# Tuning a nanobody against an OsmC family protein

The target, an OsmC family protein from a Flavobacteriales bacterium: MESTQRSVTAELSGAPYTTRITSRGLELVADEPGDHGGADLGMRPHEILLGALASCTAITVRMYADRKQWDVGPIRVTATMDRKQEGREVETNIALTLGVSNAMPADQRERLLQIAGLCPVHRTLQSPIAISMSLEA

The starting nanobody: QVKLEESGGGLVQAGGSLRLSCAASGSISSLNIVGWFRQAPGKEREFVADIMLRFGETYYADSVKGRFTIYRDNYKNTVYLQMNSLKPEDTAVYYCNALVPSTLEDYWGQGTQVTVSS

Here is the predicted structure of the unmutated complex.
């Protein structure tokens, strides 16, 4: 059984709610919009989640296309989340739309759609997830 | 880590058949897409066929559709390529390839020679 570990750190240290997220010396900014008391200087956490899914999908499609020497041109993935909360119950539906800029035969486009579903973030989100919390000493 | 070993290549008359095997070390369920590419002398490596192991969906290059069949053994870490109605232009070194999106890794076998005589 193989496992991998990925780690990020989010630090909120200034004004509400601009948050700096770092990993491997790389940086991303999260925030909230003004009508939620934020400074609107970064994407909301759910938007970042959708961005992770969308970018993983695009990368997976590109890797597959490159192996086939299919020139797909620029790839666009749009992820839309509908999240419904009824008391303590939460139902989440995420829809993805894949676009490739170059014309391709229909069977190749269908294959790319099938491949898009194999991205590892898809698998993570559709598998059981355990989340634990602890305090720093 | 994934290690791929091809077998089943050889010399065959035009119109004949061969079955290539690609055996993967470790769990084959950790390999999302397994397929075959081929390279003839002086030419670029080209796609032949692949199979999405999770769902069993196959895809073929136009040049081999109807003649080649890719499938997996549910009880072994092995993917097969059944090649029927072989033609001299099918002569090439055939490489097994495994694409593992979860680790962004791409594995290749060492290749097996297929020679189709006219």
């Amino acid at each position: 059984m193989e496992s991998t570990q990925r780690s990020v750190t989010a630090e909120l240290s200034g004004a509400p709610y601009t948050t700096r997220i770092t990993s491997r010396g790389l940086e991303l900014v999260a925030d909230e919009p003004g009508d939620h008391g934020g400074a609107d200087l970064g994407m909301r956490p759910h938007e970042i989640l959708l961005g992770a899914l969308a970018s993983c999908t695009a990368i997976t499609v590109r890797m597959y296309a490159d192996r086939k020497q299919w020139d797909v041109g620029p790839i666009r993935v749009t992820a839309t989340m509908d999240r419904k909360q009824e008391g303590r119950e939460v139902e989440t539906n995420i829809a993805l739309t894949l676009g490739v800029s170059n014309a391709m035969p229909a069977d190749q486009r269908e294959r790319l759609l099938q491949i898009a579903g194999l991205c590892p973030v898809h698998r993570t989100l559709q598998s059981p997830i355990a989340i634990s919390m602890s305090l720093e000493a | 880590q994934v290690k791929l070993e091809e077998s089943g290549g050889g010399l065959v008359q035009a119109g004949g058949s061969l079955r290539l095997s690609c055996a993967a070390s470790g769990s084959i369920s950790s390999l999302n897409i397994v397929g075959w590419f081929r390279q003839a002398p002086g030419k670029e490596r080209e796609f032949v066929a692949d199979i999405m192991l999770r769902f069993g969906e196959t895809y073929y290059a136009d040049s081999v559709k109807g003649r080649f069949t890719i499938y997996r053994d549910n009880y072994k870490n092995t993917v097969y390529l059944q090649m029927n109605s072989l033609k001299p232009e099918d002569t090439a070194v055939y490489y097994c390839n495994a694409l593992v999106p979860s680790t962004l890794e791409d594995y290749w076998g060492q290749g097996t020679q297929v020679t189709v005589s006219s």

The site is mostly helical, with the target's hydrophobic M63, Y64, I115 and L118 alongside its charged R67, K68, D107 and R111. All structures and effects on binding are computed, and none has been tested experimentally. Numbering runs sequentially along each chain rather than following an antibody scheme. Each variant is compared with the parent sequence, the best design up to that point.

## CDR3 and its neighboring loops

What does L to R at position 104 do? It is predicted to strengthen binding greatly and becomes the parent sequence. In CDR3, leucine touches only the target's M63, while arginine also packs against I59 and P120 and hydrogen-bonds to T60. Its long stem and polar tip seem to suit this mixed surface.

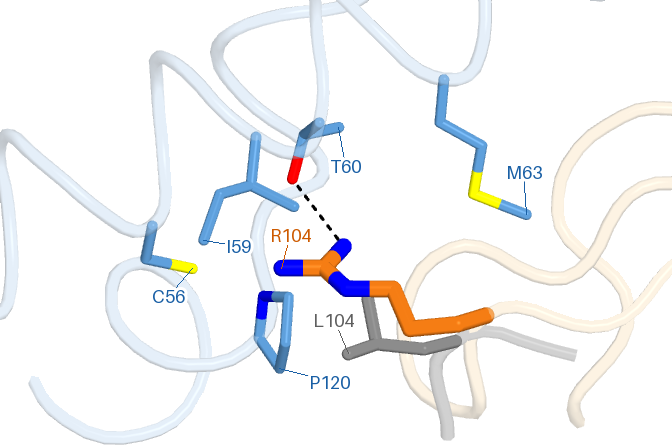
L to R at 104 near target I59, T60, M63 and P120, with the old side chain gray, the new one orange and target residues blue. Dashes in these pictures mark polar contacts in a single prediction; only those that persist from model to model count as bonds in the text.

How about T to I at position 58 with Y to N at 59, in CDR2? The pair badly underperforms in silico. Residue 58 only grazes the target's R111 either way. Asparagine gains a hydrogen bond to target K68 but gives up tyrosine's contacts with W70 and D107, the likelier cost.

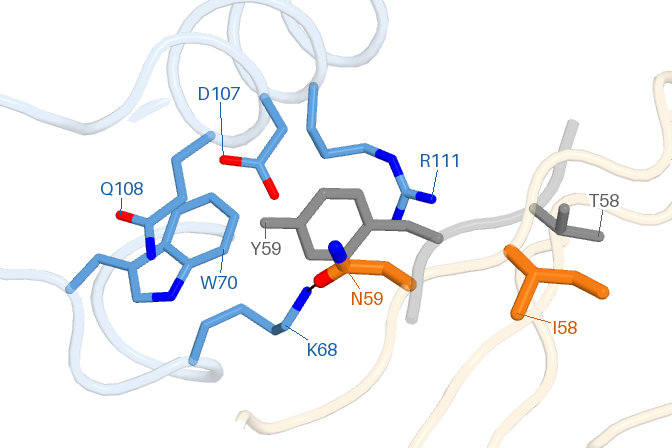
T to I at 58 and Y to N at 59 beside target K68, W70, D107 and R111.

What follows from I to V at position 33 and T to R at 103? Predicted binding improves, and both changes are kept. In CDR1, the smaller valine loosens packing on the target's Y64, I115 and L118. Residue 103, previously without a steady contact, forms a salt bridge with target E2. That may explain the gain, though neither change is tried alone.

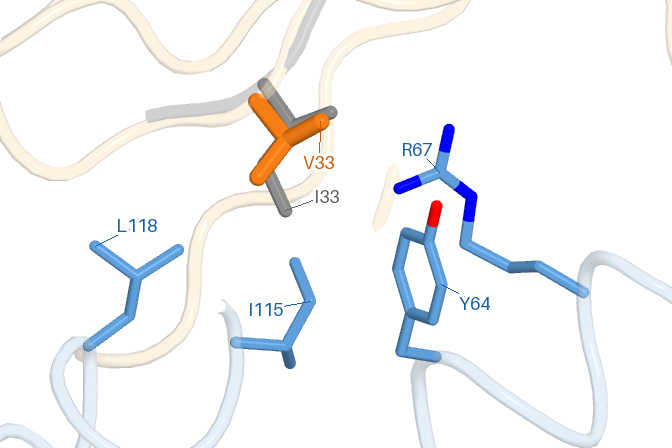
I to V at 33 facing target Y64, R67, I115 and L118.

And R to F at position 104? It is predicted to weaken binding. The ring still packs on the target's I59 and M63 but cannot make arginine's hydrogen bonds to T60 and the C56 backbone, suggesting that the polar tip matters.

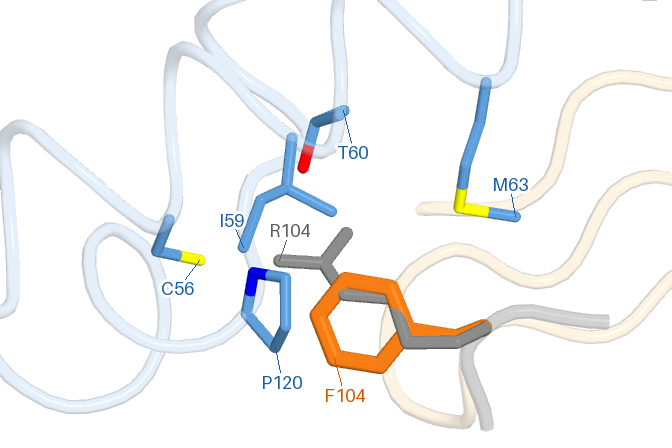
R to F at 104 among target C56, I59, T60, M63 and P120.

What about L to F at position 31, D to G at 50, Y to F at 59 and S to N at 102? The variant does far worse in silico, with no reliable placement on the target. Glycine cannot reproduce D50's salt bridges to target K68 and R111, and phenylalanine lacks Y59's hydroxyl. Either could matter, but the cause is unresolved.

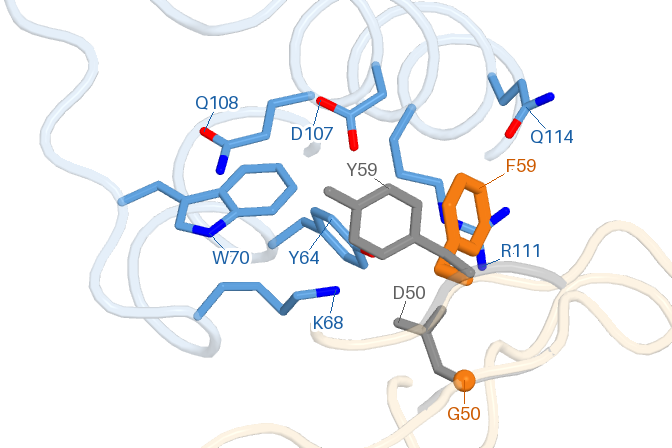
D to G at 50 and Y to F at 59, overlaid on the parent's pose near target Y64, K68, D107 and R111.

## Around binder positions 57 and 99

How do E to L at position 57 and L to F at 99 fare? Predicted binding hardly moves, so the parent sequence stays. Residue 57 retains its backbone hydrogen bond to target R111 and its packing on Q114. In CDR3, phenylalanine covers the target's M63, Y64 and R67, as leucine does.

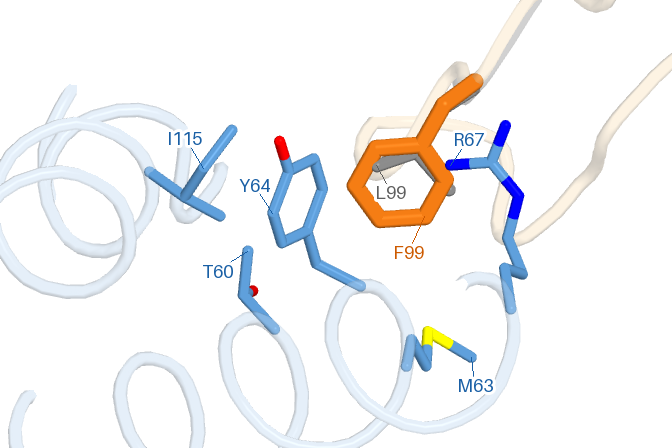
L to F at 99 against target M63, Y64 and R67.

Does E to N at position 57 make a difference alone? It performs about like the parent in silico and is not kept. The same contacts with target R111 and Q114 persist, probably because a backbone bond asks little of the side chain.

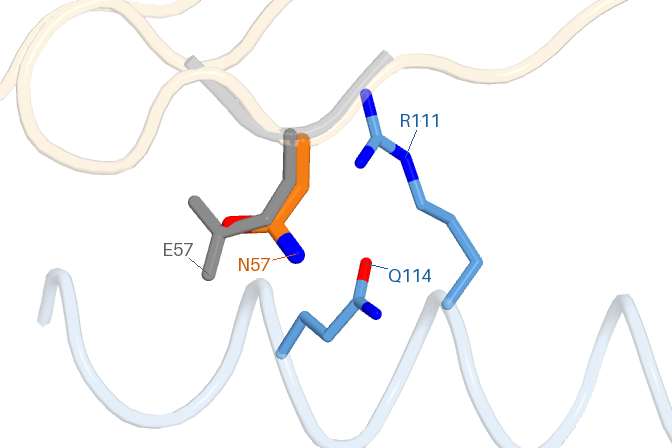
E to N at 57 beside target R111 and Q114.

What happens with S to Y at position 27 and L to Q at 99? Modeled binding weakens. The CDR1 tyrosine reaches the target's M1 and E2, but glutamine loses M63 and merely brushes Y64 and R67. A polar amide seems a poor match for this largely hydrophobic patch.

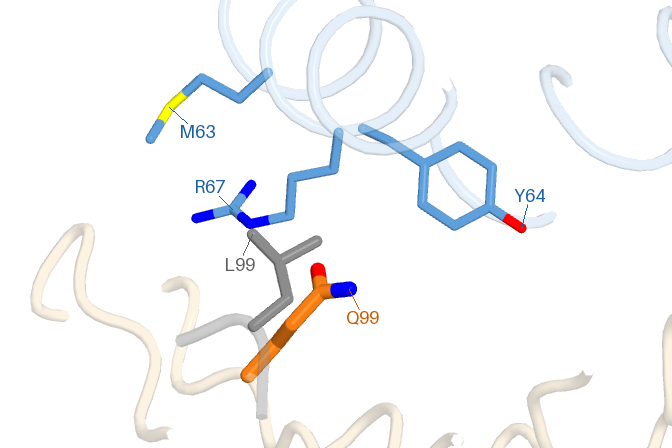
L to Q at 99 near target M63, Y64 and R67.

## The surface near target P120

What comes of L to I at position 31, N to P at 97, P to E at 101 and R to S at 104? The variant underperforms severely in silico. The pose shifts, and none of these residues holds a steady contact. The losses include R104's whole network, N97's hydrogen bond to target R67 and L31's packing on target L118 and R123, so blame cannot be assigned to one change.

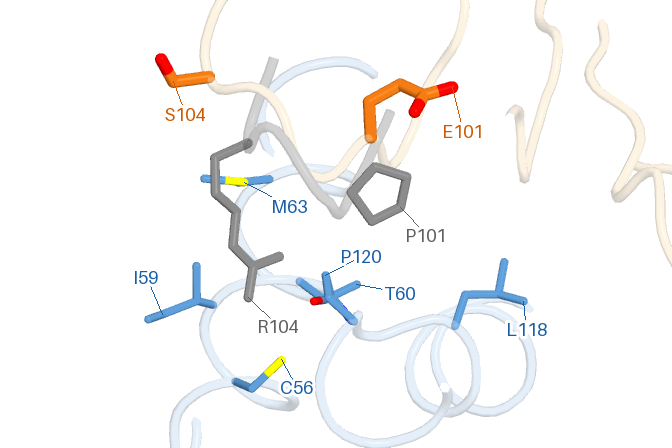
P to E at 101 and R to S at 104 near target T60, M63, L118 and P120.

How does R to W at position 104 compare? Binding is predicted to weaken. Tryptophan packs on the target's C56, I59, M63 and P120, yet makes neither of arginine's hydrogen bonds. As with phenylalanine, bulk apparently cannot replace them.

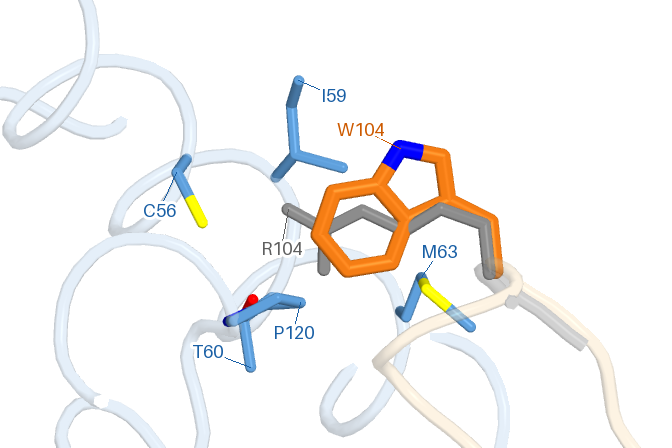
R to W at 104 among target C56, I59, T60, M63 and P120.

And P to V at position 101 with S to N at 102? The result is level with the parent in silico, and neither is kept. Valine settles against the target's T60, L118 and P120, and asparagine against P120. Meanwhile the binder's L31 loses target R123 and its L99 loses Y64, perhaps offsetting those gains.

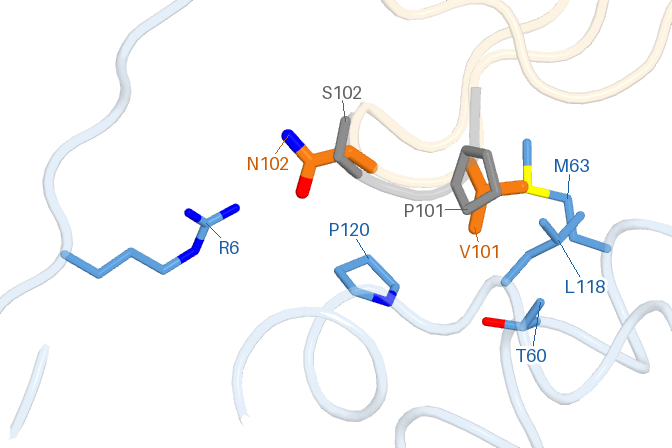
P to V at 101 and S to N at 102 beside target T60, L118 and P120.

## CDR2 and CDR3 across the helices

What is the effect of Y to V at position 59 and S to Y at 102? Predicted binding drops sharply, and no dependable pose emerges. Valine is probably too short to span the target's W70, D107 and R111 as tyrosine does, though the added bulk at 102 could also interfere.

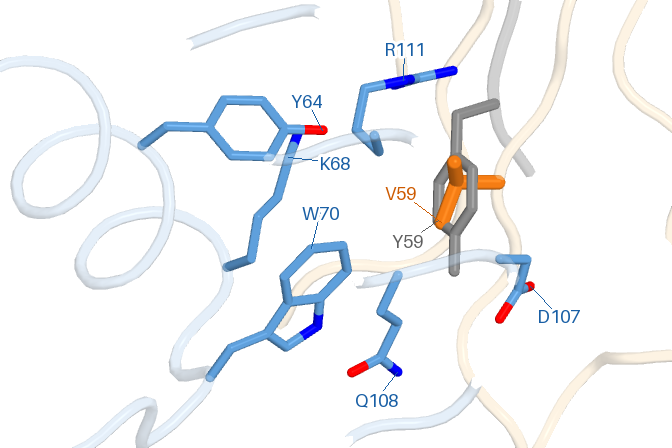
Y to V at 59 near target W70, D107 and R111.

What about E to Q at position 57, T to Y at 58, L to I at 99 and R to S at 103? This variant underperforms in silico. Contacts at 57 and 58 are unchanged, but isoleucine loses the target's Y64 and serine loses the salt bridge to E2. Both are plausible costs.

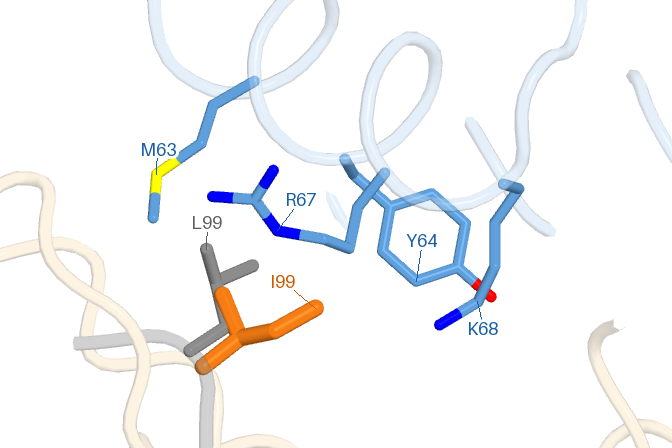
L to I at 99 facing target M63, Y64 and R67.

How do M to L at position 52 and Y to Q at 59 do? They are predicted to weaken binding. Leucine loses methionine's packing on the target's I115 and L118. Glutamine keeps W70 and R111 and hydrogen-bonds to K68 and the D107 backbone, but the binder's K65 loses its salt bridge to D107. Either change could be responsible.

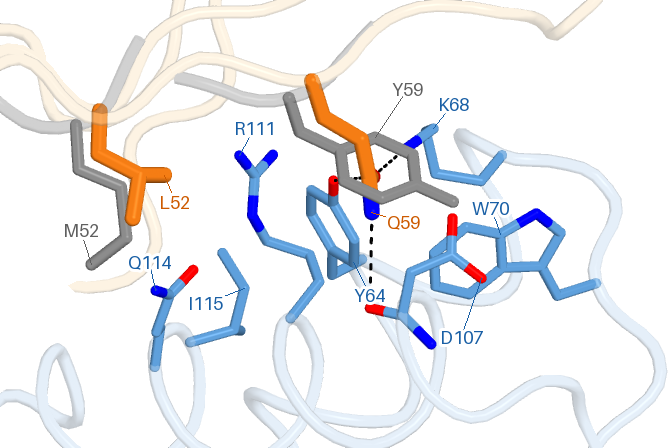
M to L at 52 and Y to Q at 59 near target W70, D107, R111 and I115.

What results from M to I at position 52, F to S at 55, L to F at 99 and S to E at 102? The variant outperforms the parent in silico, and all the changes are kept. Isoleucine preserves packing on the target's R111, Q114, I115 and L118, while the binder's D50 and E57 gain hydrogen bonds to R111 and Q114, respectively. F99 covers target M63 and Y64, and residues 55 and 102 make little or no contact. The contacts single out no one change as the cause.

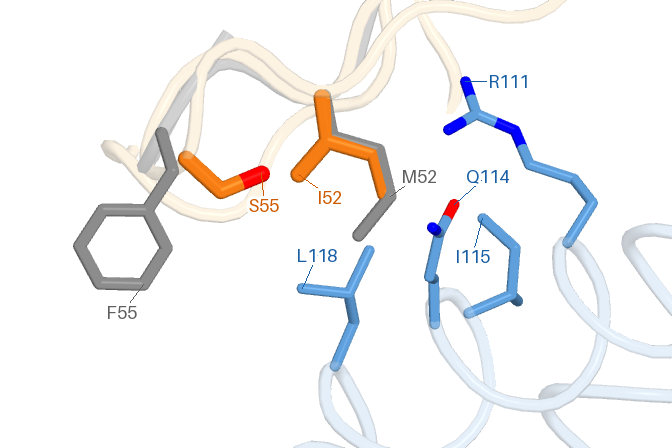
M to I at 52 and F to S at 55 near target R111, Q114, I115 and L118.

## The whole interface

That variant is the best overall: QVKLEESGGGLVQAGGSLRLSCAASGSISSLNVVGWFRQAPGKEREFVADIILRSGETYYADSVKGRFTIYRDNYKNTVYLQMNSLKPEDTAVYYCNAFVPERREDYWGQGTQVTVSS

It far outperforms the starting nanobody in silico, with moderate confidence in the modeled interface.

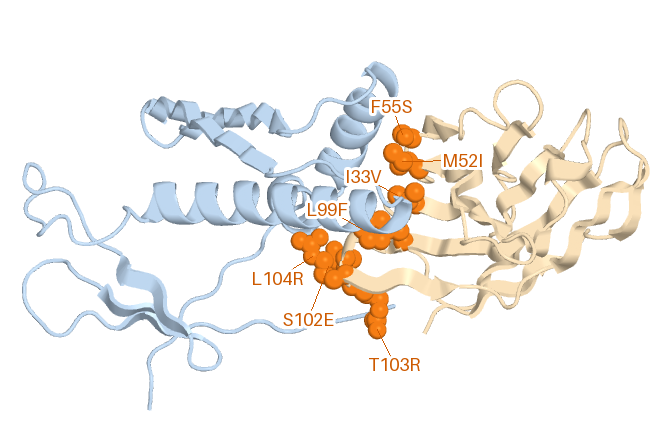
The final complex, with the target pale blue, the binder pale orange and side chains that differ from the start as orange spheres.

The predictions most clearly favor arginine at binder position 104, packing on target I59, M63 and P120 while hydrogen-bonding to T60. Leucine and the aromatics tried there fall short. They also favor tyrosine at 59 against target W70, D107 and R111, since every variant replacing it does worse, though always with other changes present.

More tentatively, they favor aspartate at 50 for target K68 and R111, arginine at 103 for E2, isoleucine or methionine at 52 for I115 and L118, and leucine or phenylalanine at 99 for M63 and Y64. Position 57 appears tolerant. The moves to avoid are shortening 59, making 99 polar, removing the charges at 50 and 103, and trading R104's hydrogen bonds for bulk.